The target is an antibiotic biosynthesis monooxygenase, or possibly one domain of it: MEYNAAFFGLQEVYFLVLKEEKGEQFALEMLKKVMERTLGKAYTFAGFRKGDPHSFARVVEGRDEAVGLHVEFPEVTERAIVYQFHTDPFPNLKGHVDSEKLDAAYMKFKVEFLLGKDWSYRTTKHLWNGDAYTEHVIEKK

The starting binder is a nanobody (VHH) of 115 residues: QLQLVESGGGLVQAGGSMRLSCAASRNIIDYYIGWHRQAPGKQRELVAKIGGTKTDYADSVKGRFTISRDNTKNTVYLQMNSLKVEDTAVYYCAALNFMRAEFYWGQGTQVTVSS

The predicted pose of the binder on its target:
Amino acid sequence: MEYNAAFFGLQEVYFLVLKEEKGEQFALEMLKKVMERTLGKAYTFAGFRKGDPHSFARVVEGRDEAVGLHVEFPEVTERAIVYQFHTDPFPNLKGHVDSEKLDAAYMKFKVEFLLGKDWSYRTTKHLWNGDAYTEHVIEKK
Amino acid sequence: QLQLVESGGGLVQAGGSMRLSCAASRNIIDYYIGWHRQAPGKQRELVAKIGGTKTDYADSVKGRFTISRDNTKNTVYLQMNSLKVEDTAVYYCAALNFMRAEFYWGQGTQVTVSS
Repeated sequence: MEYNAAFFGLQEVYFLVLKEEKGEQFALEMLKKVMERTLGKAYTFAGFRKGDPHSFARVVEGRDEAVGLHVEFPEVTERAIVYQFHTDPFPNLKGHVDSEKLDAAYMKFKVEFLLGKDWSYRTTKHLWNGDAYTEHVIEKK
Repeated sequence: QLQLVESGGGLVQAGGSMRLSCAASRNIIDYYIGWHRQAPGKQRELVAKIGGTKTDYADSVKGRFTISRDNTKNTVYLQMNSLKVEDTAVYYCAALNFMRAEFYWGQGTQVTVSS
């Protein structure tokens, strides 16, 4: 499926409006709440085993592809997942918010919900920095 | 508000067949519909799903179970053939519209496969 510009574009506009009206922290919190509701329902419907990196990759890839994001999982092991975005989900937010703060609105939820609190992630590459893809390395602590 | 009501569960001998139905209270054309099951002491697992005409199955049921939908009756079916004792579980119908952030469970129907 191709990138769903209407779906992501509406979220981008809401973020910018909320940032102007209530500040960046409020806008990030609202995006986080939206992501928790939407992703939580999609992942629950798809079915996953909490703490299982293979089910993480399966349900995350399935949801991302359904909205037209090209993602890849070059490594999935019992202790580590490498998760790459080859499509920028929010291209029109570049320059309006820090990439780490924006990504945290959904990455913290994905990791905690699907894997649990003994997992964390770090960002090693980012499309907004001129890299070929955004890369998150998710590891069991 | 969407209500889902499962029916068709019960007792069946191993090797037998059973068809589950999931009746929706309104039109479900915009929903992914899935069947999940939960055996005693286990986590609920997706068994089969259908979105439009595309179907997908858990490995444990491929070739034995078939999901289908009848949009004119707002109903989704799970045909279960070659049933095994391991298929014993409560089966739940689920409906997802991810664009509107809607997700609904049915109440479940018991399937018991005896040897």

Numbering runs sequentially along each chain, without an antibody scheme. All structures and binding outcomes here are predictions from modeling, not measurements.

The site is mostly helical. Target residues F7, R37, T38, K41, A42, T44, F45, A46, R63, A66 and V67 lie in helices, and N4, F48 and R49 in loops. At the start, the binder surrounds target F45 with Y32 from CDR1, H36 from the framework, K49 from CDR2, and A94, L96 and F103 from CDR3. Each mutant is made from and compared with the working design, the best so far, which is initially the starting binder.

## Mutant 1: L96D

Against the working design, L96D is predicted to give a poorer binder. In CDR3, L96 rests against target K41, A42 and F45, whereas the aspartate mutant cannot be placed reliably on the target. A short, charged side chain is probably costly to strip of water against this largely nonpolar patch. L96 stays.

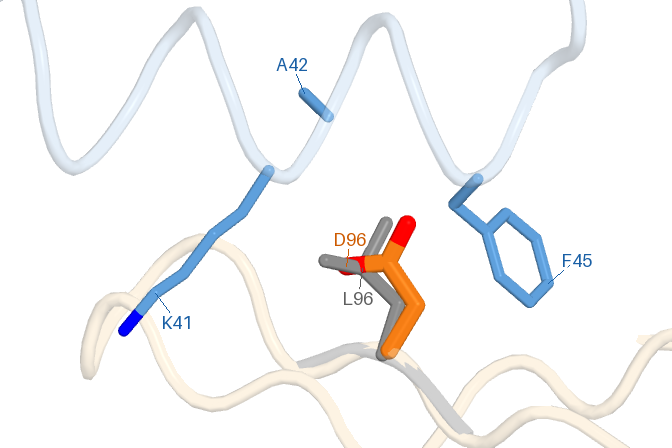
L96D laid onto the earlier design's pose, with the old side chain in gray, the new one in orange and target K41, A42 and F45 in blue. These views use one predicted model apiece and draw its polar contacts as dashes; the text counts only contacts that most of the models share.

## Mutant 2: L96I

The predicted effect of L96I on binding is roughly neutral. Isoleucine still meets target F45 but no longer K41 or A42. Binder H36 and K49 lose their packing against F45, and binder A101 its backbone hydrogen bond to K41. In exchange, binder W105 reaches F45 and binder M99 reaches target N4. These changes may offset one another, which suggests that position 96 tolerates a new shape if it remains hydrophobic. The working design keeps leucine.

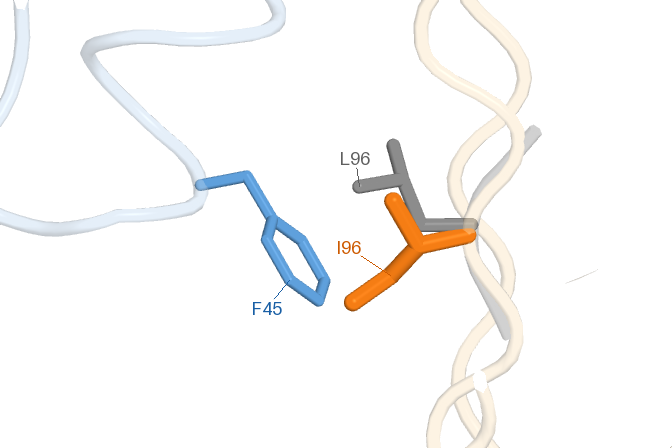
L96I beside target F45, with the old binder laid onto the new pose.

## Mutant 3: F103V

Applied to the working design, F103V is expected to disfavor binding. The ring of F103, in CDR3, lies against target K41, T44 and F45. With valine the bound arrangement is uncertain, so there are no new contacts to read, but the side chain may be too short to span that surface. F103 is retained.

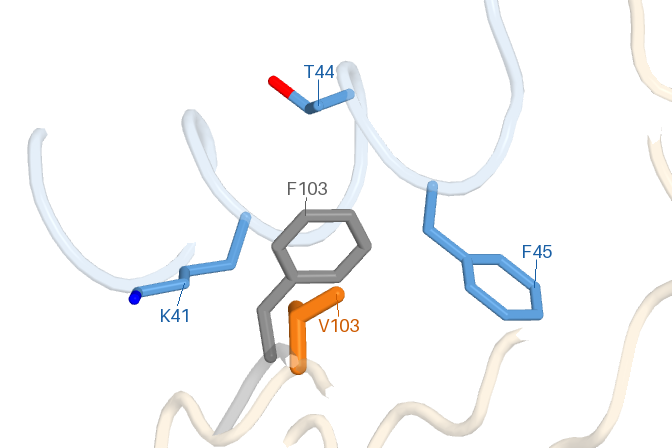
F103V with target K41, T44 and F45.

## Mutant 4: F103L

Here is what F103L does to this binder: it greatly raises predicted affinity. Leucine meets target K41, T44 and F45 just as phenylalanine does, and binder A101 gains a contact with target R37. Longer than valine and more adaptable than a rigid ring, leucine plausibly fits this surface better and lets the neighboring loop settle. This mutant becomes the working design.

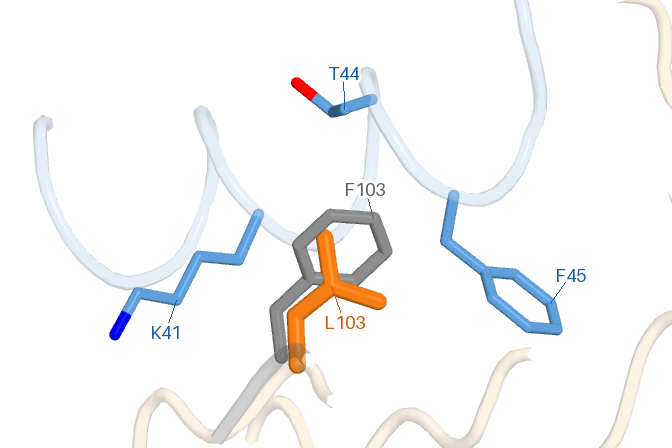
F103L with target K41, T44 and F45.

## Mutant 5: A94M

A94M is predicted to leave the binder poorer than the working design. At the base of CDR3, alanine and methionine both touch target F45, so the contacts do not explain the loss. One possibility is that the longer side chain crowds a space already ringed by binder residues. A94 stays.

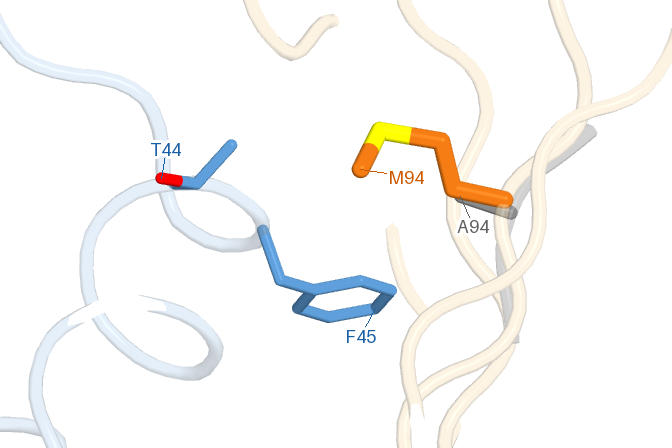
A94M with target T44 and F45.

## Mutant 6: L103Q

The computed effect of L103Q is a large reduction in binding. Leucine covers target K41, T44 and F45, while glutamine yields no dependable model of the complex. The two are similar in size, so polarity is the likely problem: an amide needs hydrogen-bond partners that a nonpolar surface cannot supply. L103 is kept.

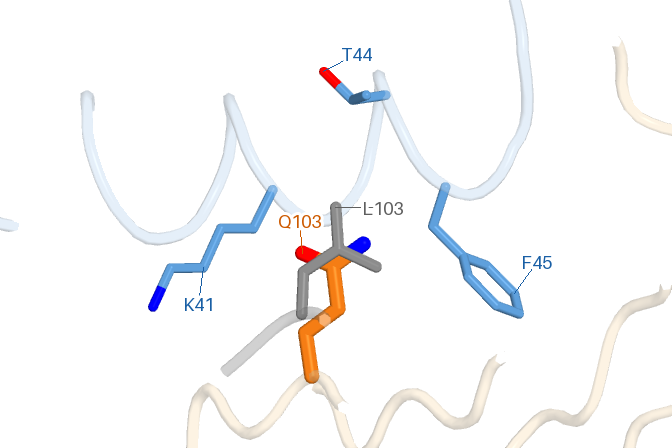
L103Q with target K41, T44 and F45.

## Mutant 7: E102V

In the model, E102V strongly disfavors binding. Either side chain at this CDR3 position only grazes target K41, but with valine, binder F98 loses contact with target V67. Glutamate may offer a longer-range attraction to the lysine, or the beta-branched valine may distort the loop. The direct contacts alone do not account for so large a drop. E102 remains.

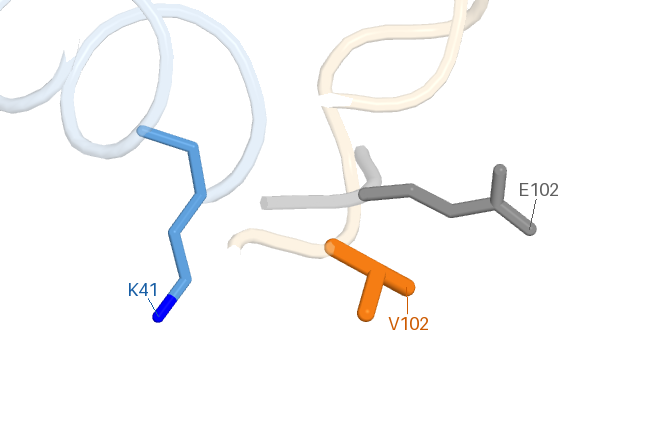
E102V with target K41.

## Mutant 8: M99R

M99R lowers this binder's predicted affinity. In CDR3, M99 lies against target F7, a favorable kind of pairing between a thioether and an aromatic ring. Arginine gives that up and only brushes target N4, while binder F98 trades target A66 for R63. A charged group seems a poor substitute at this hydrophobic spot, and the replacement is dropped.

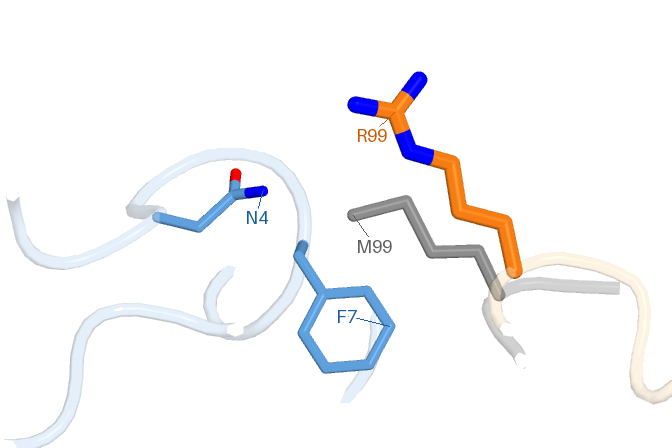
M99R with target N4 and F7.

## Mutant 9: G34L

Against the working design, G34L is predicted to give a far poorer binder. G34, in CDR1, sits just within reach of target F45, and with leucine there the model finds no convincing way to seat the binder. Having no side chain, glycine probably leaves room for the target's ring and the binder residues around it. G34 stays.

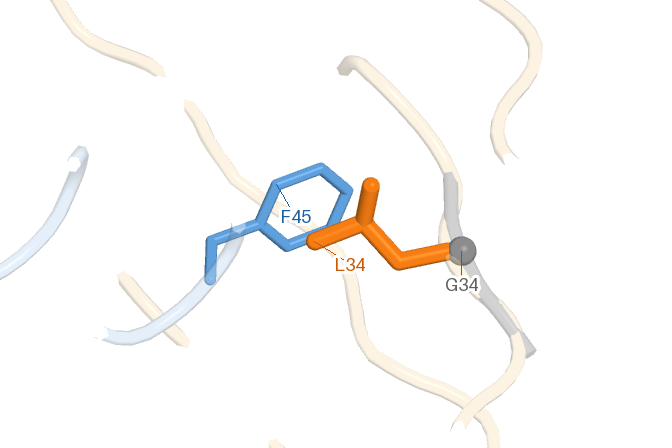
G34L laid onto the earlier design's pose, beside target F45.

## Mutant 10: A101T

The effect of A101T on predicted binding is a steep reduction. In CDR3, A101 nestles against target R37 and T38, and its backbone hydrogen-bonds to target K41. Threonine keeps the bond but loses the packing. Binder F98 also leaves target A66 and V67, binder M99 leaves target F7, and binder R100 comes up against target R63, bringing like charges together. The extra bulk appears to push the loop out of position. A101 is retained.

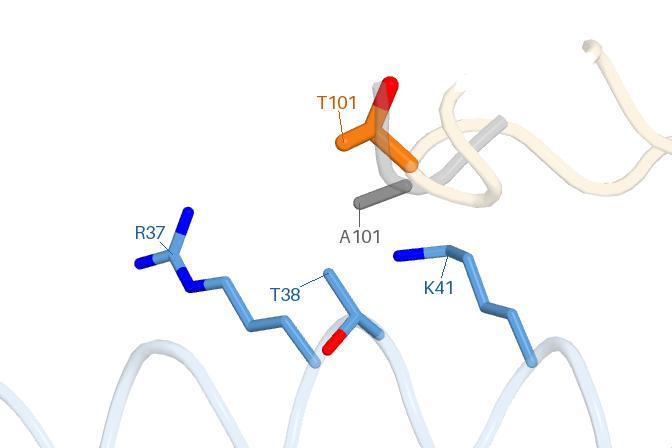
A101T with target R37, T38 and K41.

## Mutant 11: I28T

Applied to the working design, I28T is predicted to favor binding. Neither residue at this CDR1 position makes a lasting contact with the target, so the interface offers no direct explanation. The smaller, more polar threonine might influence how CDR1 sits, but that is conjecture. The working design now carries I28T and F103L.

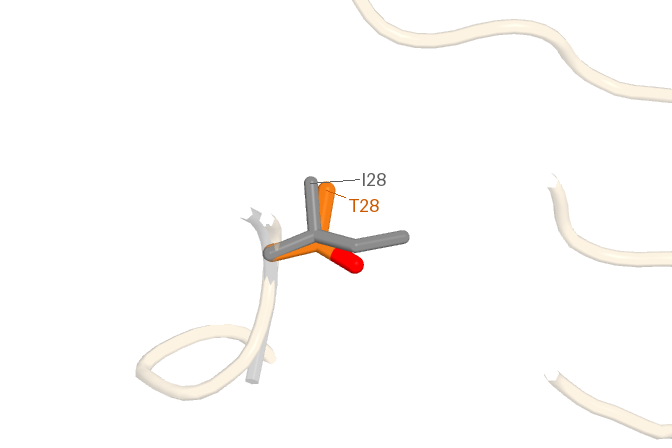
I28T, with no target residue close enough to be drawn.

## Mutant 12: F98V

F98V keeps the modeled affinity about where it is. In CDR3, F98 presses against target A42, A66 and V67, whereas valine only skims target T38, R63 and V67. Meanwhile binder Y32 picks up target A66 and binder M99 picks up target N4, which may compensate. The aromatic ring seems dispensable, but without a gain the working design keeps F98.

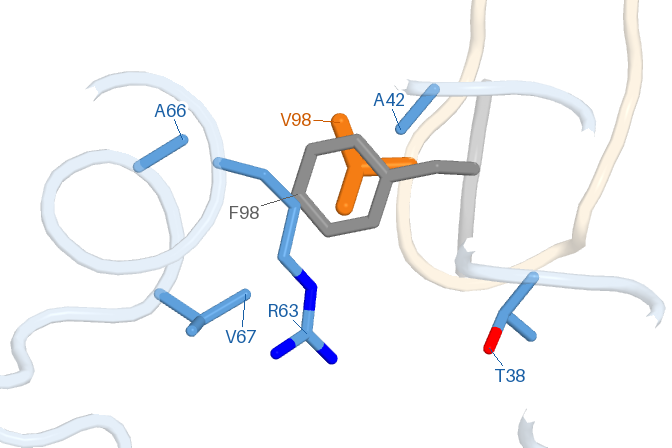
F98V with target T38, A42, R63, A66 and V67.

## Mutant 13: Y32A

Y32A is expected to leave the binder poorer than the working design. Alanine at this CDR1 position still touches target F45, as tyrosine does, but the hydrogen bond from binder Q43 to the backbone of target F48 disappears. A methyl group offers much less surface than an aromatic ring and may hold the binder less steadily. Y32 stays.

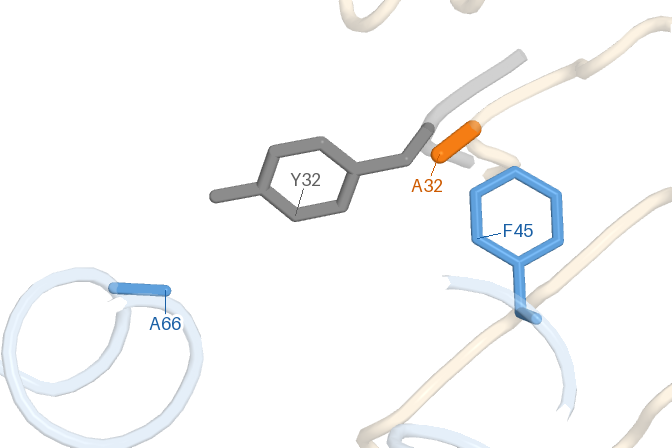
Y32A with target F45 and A66.

## Mutant 14: L103K

Judged against the working design, the predicted effect of L103K is a large reduction in binding. Leucine's fit against target K41, T44 and F45 gives way to a complex too uncertain to interpret. Lysine would put a positive charge on a nonpolar patch and close to target K41, both probably unfavorable. L103 remains.

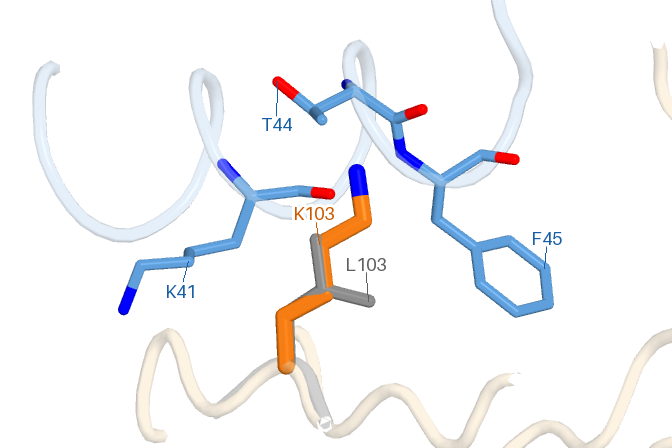
L103K laid onto the earlier design's pose, with target K41, T44 and F45.

## Mutant 15: M99R alongside T28

Applied to the working design that now includes T28, M99R strongly disfavors predicted binding. This time arginine keeps methionine's contact with target F7, but binder F98 loses target A66, and binder Q43 loses its hydrogen bond to the backbone of target F48. Arginine thus fares worse whether or not it reaches F7. Both M99R mutants lose the contact with A66, hinting that arginine disturbs the adjoining loop. M99 is kept.

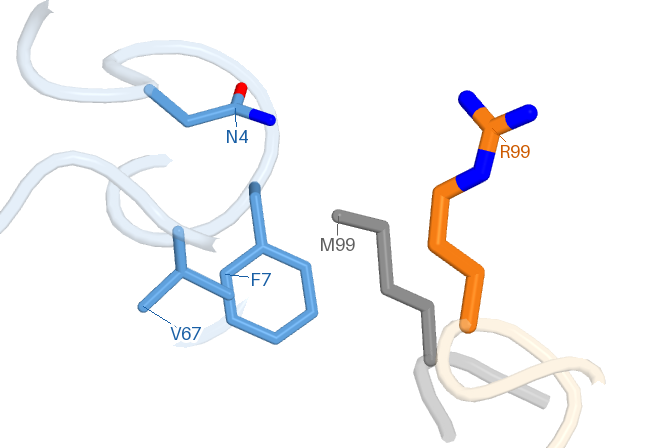
M99R with target N4, F7 and V67.

## Mutant 16: G34A

Here is what G34A does: it lowers the computed affinity. Alanine makes fuller contact with target F45 than glycine does, but binder H36 and K49 lose their packing against that ring, and binder Q43 its bond to the backbone of target F48. Together with G34L, this suggests that even a methyl group takes up space that F45 needs. G34 stays.

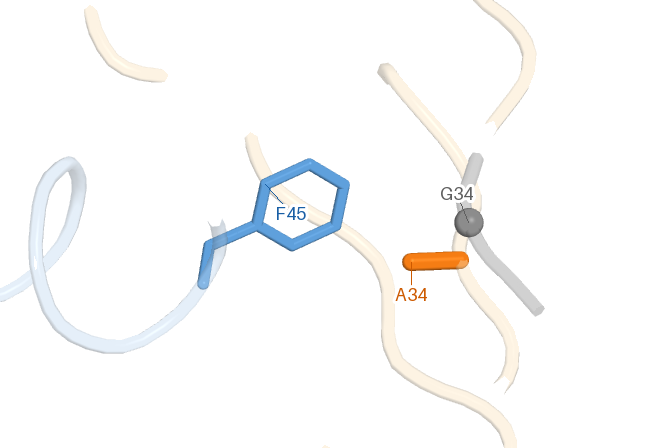
G34A with target F45.

## Mutant 17: F98L

Against the working design, F98L is predicted to give a better binder. Leucine keeps phenylalanine's contact with target A42 but gives up A66 and V67, so the contacts alone do not explain the gain. It may sit in the loop more easily than the ring while still reaching A42, which valine does not. The replacement is carried forward.

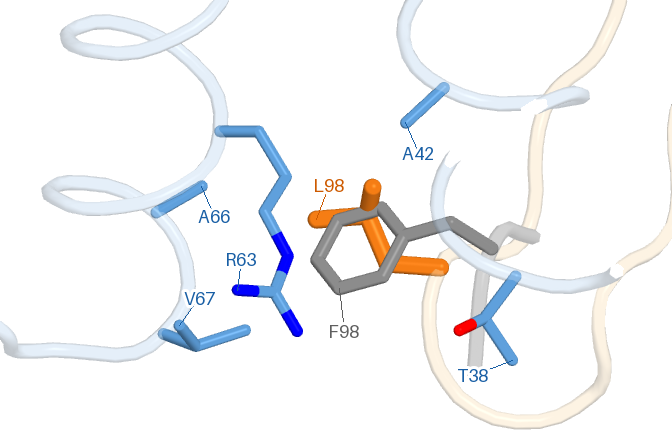
F98L with target T38, A42, R63, A66 and V67.

## The resulting design

The best design of the series carries I28T, F98L and F103L. It is predicted to bind far better than the starting binder, and its interface is modeled with confidence.

Its sequence is: QLQLVESGGGLVQAGGSMRLSCAASRNTIDYYIGWHRQAPGKQRELVAKIGGTKTDYADSVKGRFTISRDNTKNTVYLQMNSLKVEDTAVYYCAALNLMRAELYWGQGTQVTVSS

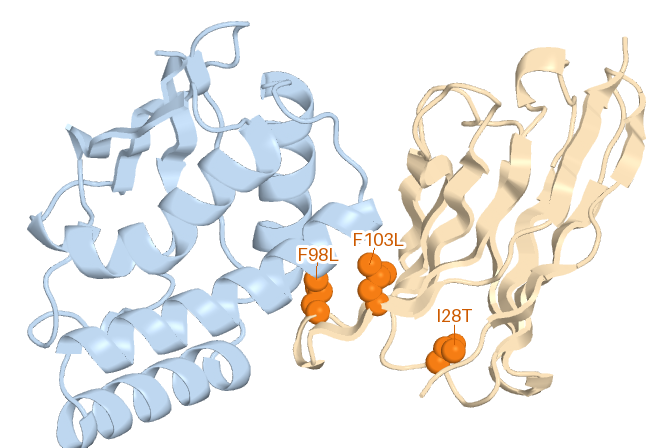
The whole final complex, with the target in pale blue, the binder in pale orange and the side chains changed by I28T, F98L and F103L as orange spheres.

## What this target wants

The predictions favor a close, mostly nonpolar enclosure for target F45, built from binder Y32, H36, K49, A94, L96 and L103. Among the residues tried, they prefer leucine at 103, leucine or isoleucine at 96, the aromatic tyrosine at 32, a small alanine at 94, and glycine at 34, apparently to leave room. The binder's framework adds a hydrogen bond from H36 to the backbone of F45 and a contact from L46 to target A46, though neither position is varied here.

Along CDR3, the models favor leucine at 98 against target A42, methionine at 99 against target F7, and alanine at 101, close to target R37 and T38 with its backbone bonded to K41. Binder E102 and T28 are also preferred despite little or no direct contact.

The replacements to avoid, by these predictions, are aspartate at 96, arginine at 99, valine at 102, a short, polar or charged side chain at 103, loss of the ring at 32, and added bulk at 34, 94 or 101.